# Side-chain changes in an antibody Fv against a bacterial toxin

The target is a toxin from Alphaproteobacteria: MKALSFSPRAEADIDGIWDYSAENWGPDQADRYTDEIRDACHALASGGKQGRVTNVRPGYRKCPTGSHVIYFRDRGDWLEIIRVLHTAQDAERHL

The starting Fv, with each chain numbered sequentially: VH: QVQLVQSGAEVKKPGASVKVSCKAFGYTFFLYVIHWVRQAPGQGLEWVGWIDALTGVTNYAQKFQGRVTMTRDTSISTAYMELSRLRSDDTAVYYCARSRNPRSPFDIWGQGTMVTVSS VL: DIQMTQSPSSVSASVGDRVTIACRASESINDDLNWYQQRPGKAPQLLIYAADELQSGVPSRFSGSGSGTDFTLTINSLQPEDFATYYCQQSYNTPSTFGGGTKLEIK

A model of the two together, with the target as the first chain:
Amino acid sequence: MKALSFSPRAEADIDGIWDYSAENWGPDQADRYTDEIRDACHALASGGKQGRVTNVRPGYRKCPTGSHVIYFRDRGDWLEIIRVLHTAQDAERHL
Amino acid sequence: QVQLVQSGAEVKKPGASVKVSCKAFGYTFFLYVIHWVRQAPGQGLEWVGWIDALTGVTNYAQKFQGRVTMTRDTSISTAYMELSRLRSDDTAVYYCARSRNPRSPFDIWGQGTMVTVSS
Amino acid sequence: DIQMTQSPSSVSASVGDRVTIACRASESINDDLNWYQQRPGKAPQLLIYAADELQSGVPSRFSGSGSGTDFTLTINSLQPEDFATYYCQQSYNTPSTFGGGTKLEIK
């Protein structure tokens, strides 16, 4: 199992997802959805999820969870979560 | 608003153990690494180790291997450092600090916890 | 382990002075050198990261320079609140290590 890090943009993505979810479905649902994203990230670190290679950037992999896609890369000593983007977003423009 | 708040001062005898807590406020705890750093009275800073808040992966300075255990409870946004078989030269202020990854700077520090080891 | 040597160990200076503090690593740490300020009885605070990047909220009179093994913290036009102890830290390799500190005192 590797340590995880979150880029500043990934932190902003997750905070924005929480805010949007809380506004539309309340804070309990926002917490639950954010927990699903956290659990997906944990599974990437443990090897329970592998993700797929993406052609958007060399070395990047992606893993869908809920309505979002987790973009990450292997930094050798740890995995870095780069972005958490909605499935409707254009990854090339946002990565 | 973003802060780390540590548990209160401890007085211990040699051979005992101490467990210091570090509670995070104002940010999402699992996004960051928590480091522990100590400072003996009148001395400099000494890195003890880190814990990844999400995965629980740890890394300890060799000097503390076998005596230190770092844990966390993500449900209450709290990290812990336990130091066993205490000696008088373990008397220090113990700080927690966060970083984005194991090689990043420590941007937020707790207020420190004084641990005094005396007979 | 990477050893960090900080000099001088103490400096006496006056308000308005320019002070330079040196930090040397026992092997190359690229730019993974951070500077912290510690006032008496307080926790350290981050000033400079990545050798020369100013942390948000830190006054522009602070600056950092260097790469590889030799690094410098410069404080231009000292203010009364700048009298503190300064530490360098490498975050390049585990274990992360700190310099011995430089105590900046009012003259």

None of these binders has been made or assayed, so every structure and binding effect is a computed prediction.

## CDR-H2 and CDR-H3 along the target's N-terminal stretch

Round 1 makes the change heavy V57W in CDR-H2, where the valine rests against target M1. The model says V57W greatly weakens the interface with the target. No reliable pose emerges, so we can only infer that a broad, rigid indole is hard to fit beside the target's N-terminus.

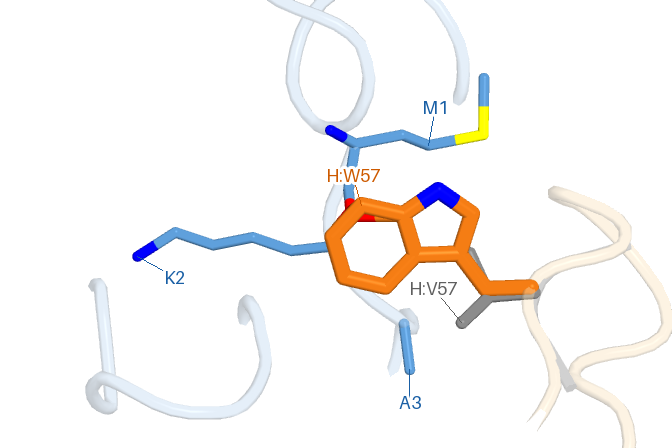
Heavy V57W near target M1, K2 and A3, with the old side chain gray, the new one orange and target residues blue. Each close-up shows one of several predicted models, with close polar atoms joined by dashes; the text counts only contacts that most of the models share.

Round 2 tries heavy D52W in the same loop. The aspartate touches target A3 and hydrogen-bonds to the backbone of target L4. Predicted binding with D52W worsens sharply, and the complex cannot be placed with confidence. A position this close to the target's main chain probably lacks room for tryptophan.

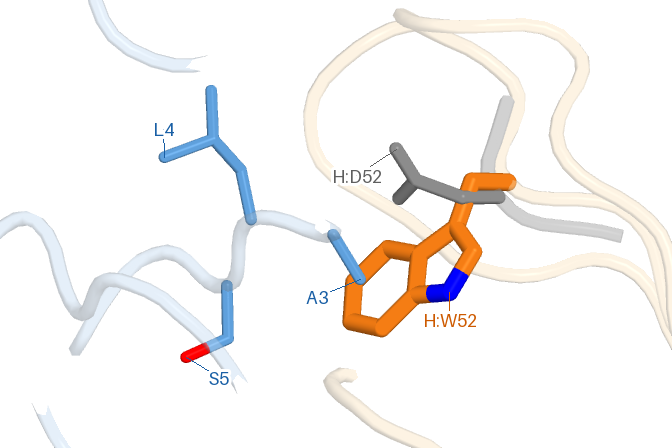
Heavy D52W beside target A3, L4 and S5.

Round 3 moves to CDR-H3 with heavy R100N. The arginine lies against target P8 and forms a salt bridge with target E11, both helical residues. The computed call on R100N: far worse. There is no dependable pose to inspect, but asparagine may be too short to span the distance that arginine covers.

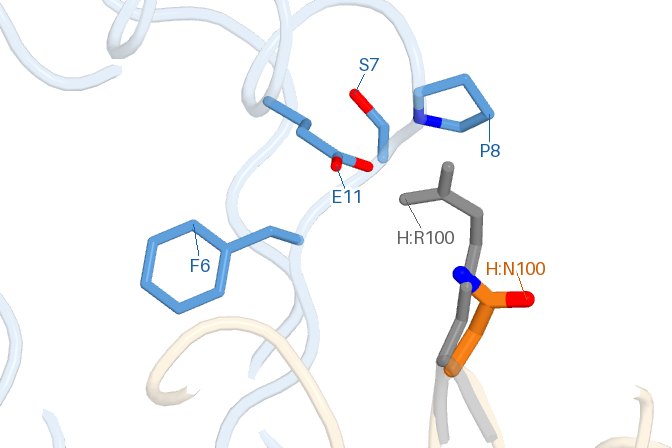
Heavy R100N with target F6, S7, P8 and E11.

Round 4 introduces heavy T55K in CDR-H2, replacing a threonine that contacts target M1 and L4. Our calculations indicate that T55K strongly disfavors complex formation. The variant's placement is uncertain; plausibly, a long, charged lysine is a poor substitute for a compact residue next to two nonpolar side chains.

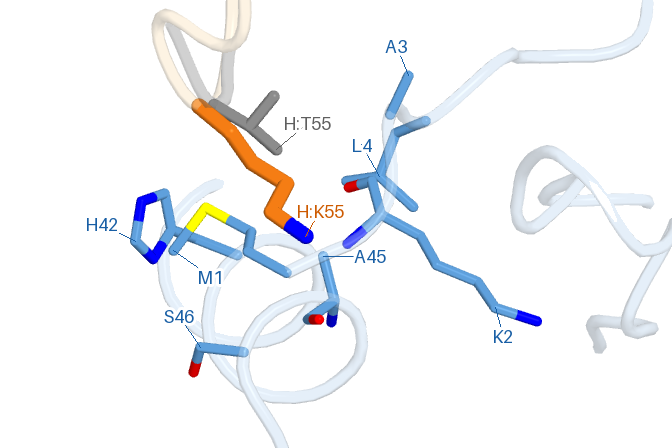
Heavy T55K laid onto the earlier design's pose, near target M1, L4, H42 and A45.

Round 5 tries heavy R100Y, again replacing the arginine that meets target P8 and E11. Binding is evaluated for R100Y, which is predicted to hurt it badly. No trustworthy pose results. Tyrosine has length, but its stiff ring presumably cannot follow the path of a flexible chain. The starting Fv is still the working design.

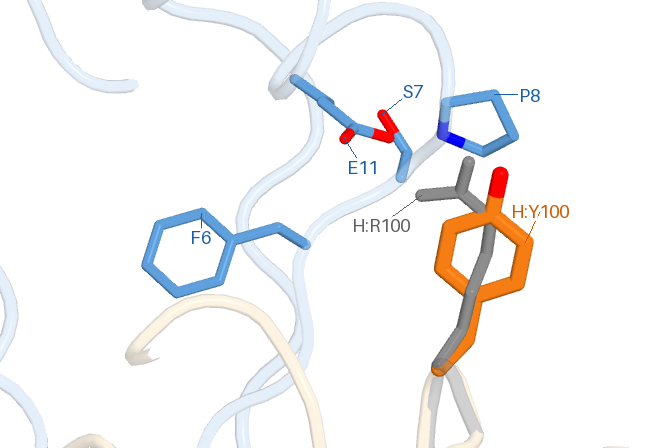
Heavy R100Y superimposed on the earlier design's pose, with target F6, S7, P8 and E11.

## CDR-H1 and the target's helices

Round 6 makes heavy F30W in CDR-H1. The phenylalanine sits against target F6, on a strand, and the helical target residues T34 and R38. The model says F30W strengthens the interface, and it enters the working design. Tryptophan keeps target F6 and R38 and trades T34 for I14. A somewhat larger aromatic with a polar group may suit this mixed nonpolar and charged surface, though no single contact is clearly responsible.

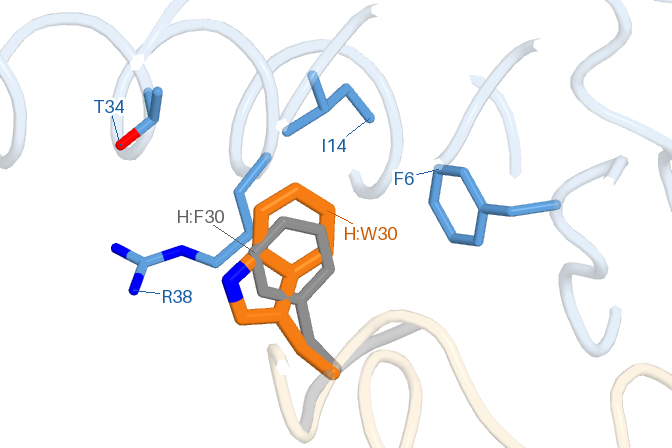
Heavy F30W among target F6, I14, T34 and R38.

Round 7 introduces heavy T28R nearby, where the threonine only grazes target D15. Predicted binding with T28R improves, and the change is carried forward. Arginine reaches target I14 and W18 and forms a salt bridge with target D15. These contacts look favorable, but the comparison cannot separate the benefit of adding arginine from that of removing threonine.

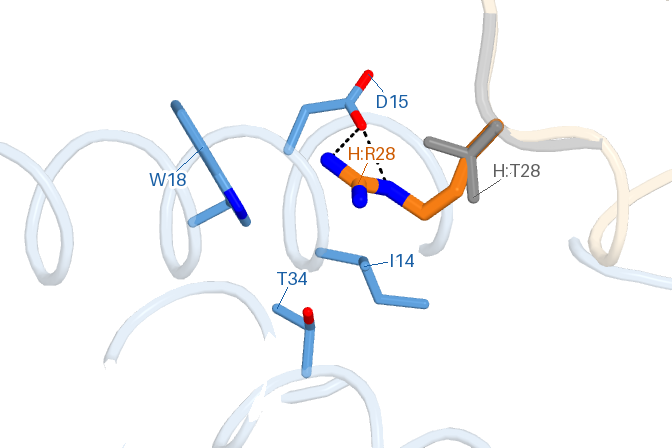
Heavy T28R with target I14, D15, W18 and T34.

## The CDR3 loops of both chains

Round 8 makes light N93T in CDR-L3, at an asparagine with no lasting target contact. The computed call on N93T: no real difference. Threonine also fails to engage the target, which probably explains the indifference. The working design keeps light N93.

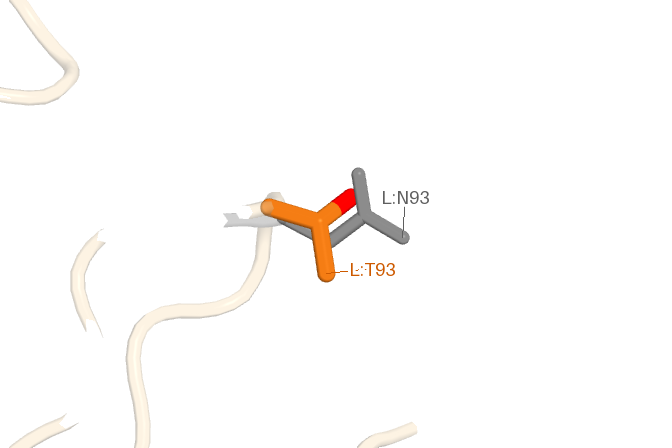
Light N93T, with no target residue close enough to be drawn.

Round 9 tries heavy P102N in CDR-H3, where the proline leans on target W78, a loop residue. Our calculations indicate that P102N is roughly neutral toward complex formation. The asparagine only brushes target D77 and W78, while neighboring heavy N101 gains packing and a hydrogen bond with target S5. Loss and gain may cancel, and the proline stays.

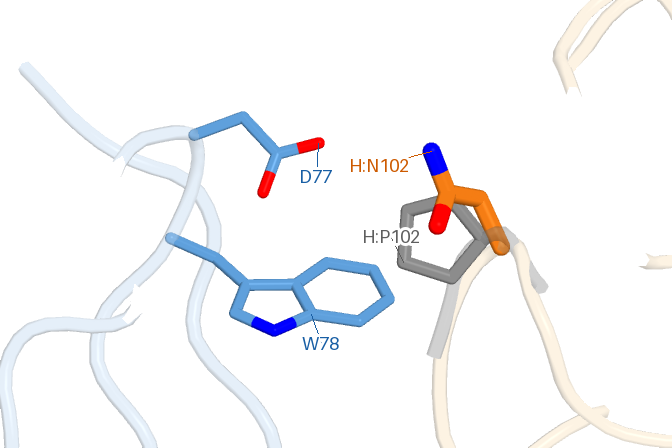
Heavy P102N beside target D77 and W78.

Round 10 changes that neighbor with heavy N101V. In the working design, this asparagine also touches target W78. Binding is evaluated for N101V, which is predicted to hurt it severely. Valine itself contacts target S5 and W78, but heavy P102 and R103 both lose their packing against that tryptophan. The branched, nonpolar side chain may reshape the loop, so a change must be judged by its neighbors' contacts too.

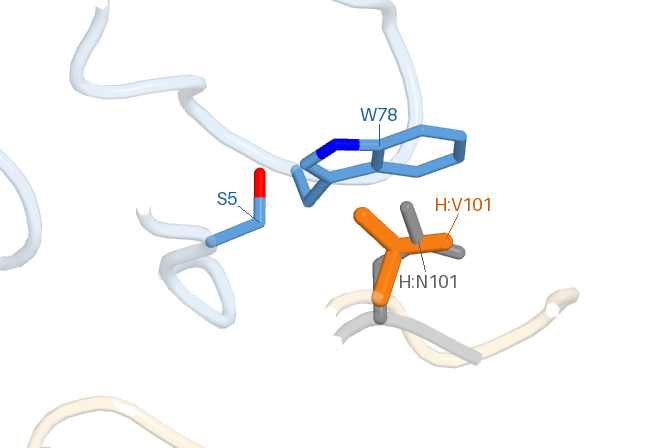
Heavy N101V with target S5 and W78.

Round 11 makes heavy R100D, reversing the charge of the residue that contacts target P8 and pairs with target E11. The model says R100D greatly weakens the interface. Aspartate loses both contacts and merely skims target S5 and F6. Like asparagine it is probably too short, and repulsion from target E11 may add to the cost. The arginine stays.

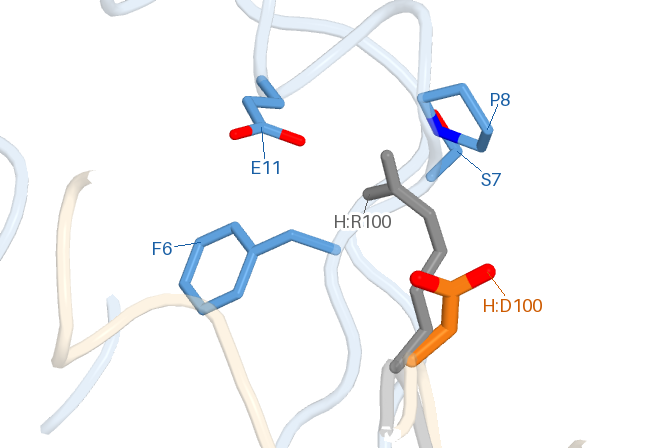
Heavy R100D near target F6, S7, P8 and E11.

## The heavy loops around the target's strand and adjoining helix

Round 12 introduces heavy V33F in CDR-H1, where the valine makes no consistent contact with the target. Predicted binding with V33F improves, and it joins the working design. The ring lies along target A3, L4 and S5. Elsewhere, heavy L54 picks up target C41, while heavy T55 loses target L4. Phenylalanine likely fills space beside the strand that valine cannot reach.

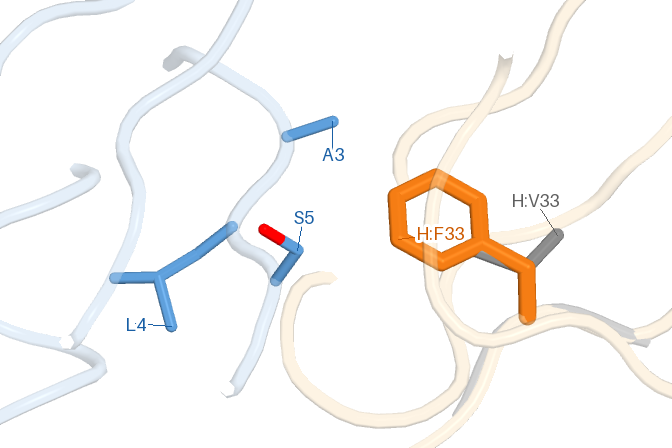
Heavy V33F alongside target A3, L4 and S5.

Round 13 tries heavy W30Y, replacing the tryptophan that touches target F6, I14 and R38. The computed call on W30Y: about the same. Tyrosine keeps target F6 and R38 without reaching I14, so that contact appears dispensable. Both rings carry a polar group and extend farther than phenylalanine, which may be what matters. Tryptophan remains in the working design.

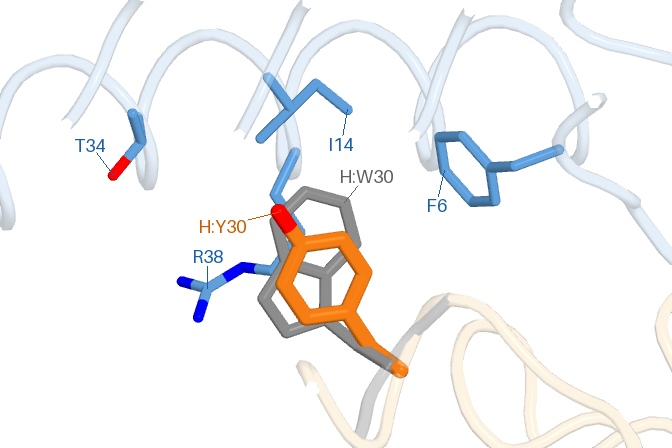
Heavy W30Y among target F6, I14, T34 and R38.

Round 14 makes heavy L31Y in CDR-H1, where leucine contacts target F6 and E11. Our calculations indicate that L31Y is essentially neutral toward complex formation. Tyrosine keeps both contacts, adds target I14 and D15, and hydrogen-bonds to the latter. Heavy R100 gains contact with target S7 and a hydrogen bond to the backbone of target F6, while heavy R28 loses target I14. The new hydrogen bonds may only repay the cost of displacing water. Leucine is retained.

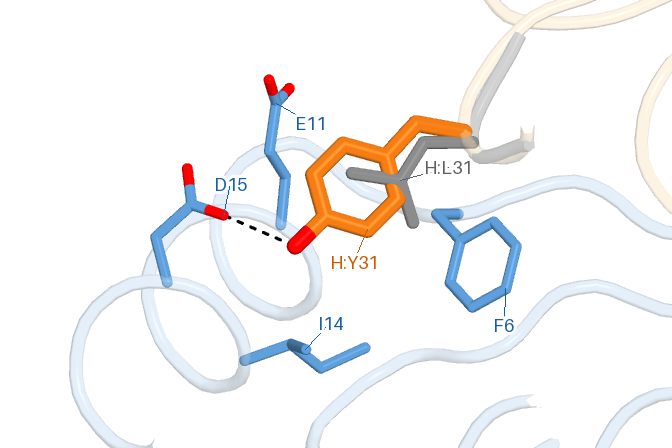
Heavy L31Y with target F6, E11, I14 and D15.

Round 15 tries heavy V57M in CDR-H2, where the valine now touches target M1 and A3. Binding is evaluated for V57M, which is predicted neither to help nor to hurt. Methionine adds target K2 to those contacts, and heavy T55 gains target H42. A flexible chain can apparently adapt where the rigid tryptophan of round 1 cannot. The working design keeps valine.

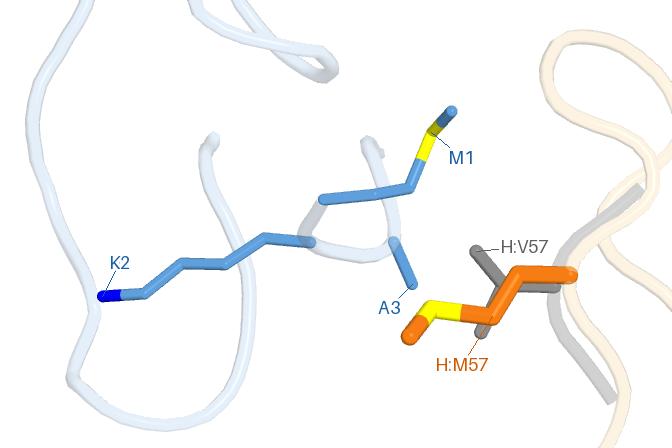
Heavy V57M near target M1, K2 and A3.

Round 16 makes heavy R100Q, exchanging the arginine at target P8 and E11 for an uncharged amide. The model says R100Q leaves the interface about as strong as before. Glutamine loses the salt bridge, keeps target P8 and hydrogen-bonds to the backbone of target F6. Set beside asparagine, aspartate and tyrosine, this suggests that reach and flexibility matter more than positive charge, although those changes are judged on earlier working designs. Arginine is kept.

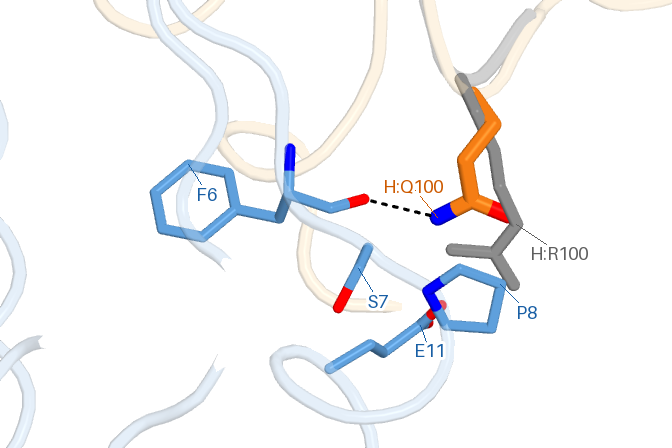
Heavy R100Q beside target F6, S7, P8 and E11.

Round 17 introduces heavy D52S, at the aspartate that touches target A3 and bonds to the backbone of target L4. Predicted binding with D52S holds. Serine keeps target A3 but lacks the hydrogen bond, while heavy T55 gains target A3 and heavy V57 gains target K2. Together with round 2, this suggests that small size counts for more than that bond. The aspartate stays.

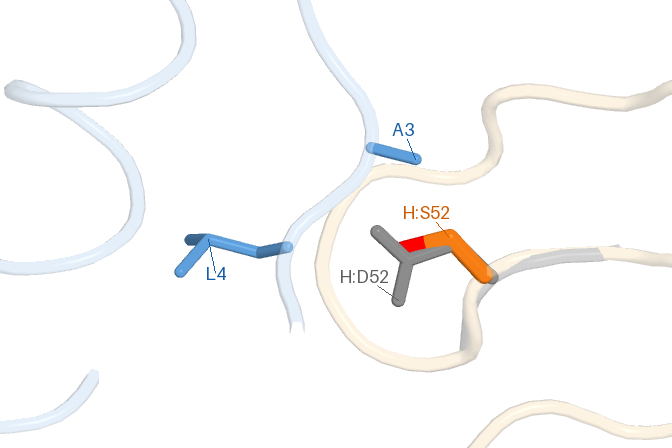
Heavy D52S with target A3 and L4.

Round 18 makes heavy R28G, removing a side chain that now rests on target I14 and pairs with target D15. The computed call on R28G: no appreciable difference. Glycine has no persistent target contact, so the contacts do not explain why it matches arginine. The gain in round 7 may come from removing threonine, or arginine may matter less once heavy F33 is present. The working design is unchanged.

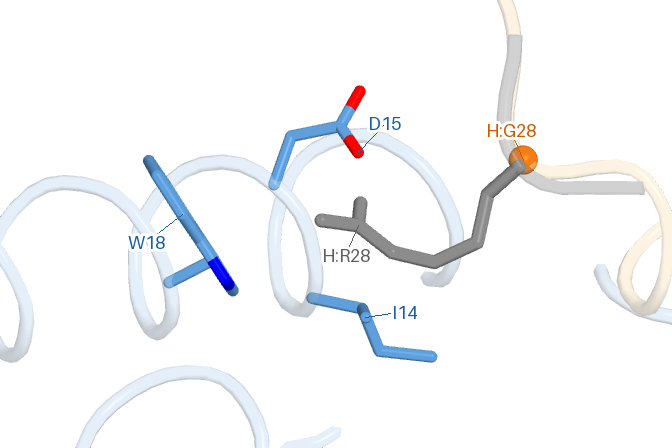
Heavy R28G near target I14, D15 and W18.

## The interface as a whole

The best design carries heavy T28R/F30W/V33F. It is predicted to bind far better than the starting Fv, and its interface is modelled with confidence.

Its sequence: VH: QVQLVQSGAEVKKPGASVKVSCKAFGYRFWLYFIHWVRQAPGQGLEWVGWIDALTGVTNYAQKFQGRVTMTRDTSISTAYMELSRLRSDDTAVYYCARSRNPRSPFDIWGQGTMVTVSS VL: DIQMTQSPSSVSASVGDRVTIACRASESINDDLNWYQQRPGKAPQLLIYAADELQSGVPSRFSGSGSGTDFTLTINSLQPEDFATYYCQQSYNTPSTFGGGTKLEIK

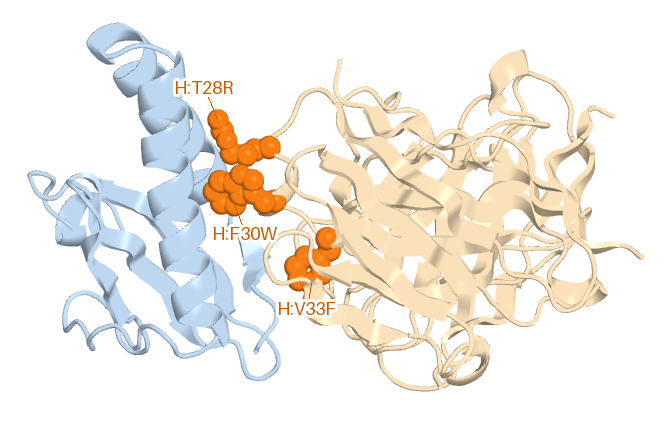
The whole final complex, with the target pale blue, the binder pale orange and the side chains of heavy T28R/F30W/V33F as orange spheres.

The predictions favor an interface carried by the heavy chain. In CDR-H1, they prefer tryptophan or tyrosine at heavy 30, against target F6 and R38, and phenylalanine at heavy 33, along target A3 to S5. Heavy 31 accepts leucine or tyrosine. At heavy 28, arginine outranks threonine, though glycine serves about as well in the final setting. Heavy Y32, W50 and L54 also contact the target, but their preferences are unexplored.

In CDR-H2, the predictions favor a small polar residue at heavy 52, threonine at heavy 55, and valine or methionine at heavy 57. In CDR-H3, they favor a long, flexible, polar side chain at heavy 100, either arginine or glutamine, and asparagine at heavy 101, which may keep the loop against target W78.

They argue against tryptophan at heavy 52 or 57, lysine at heavy 55, valine at heavy 101, and short or aromatic replacements at heavy 100.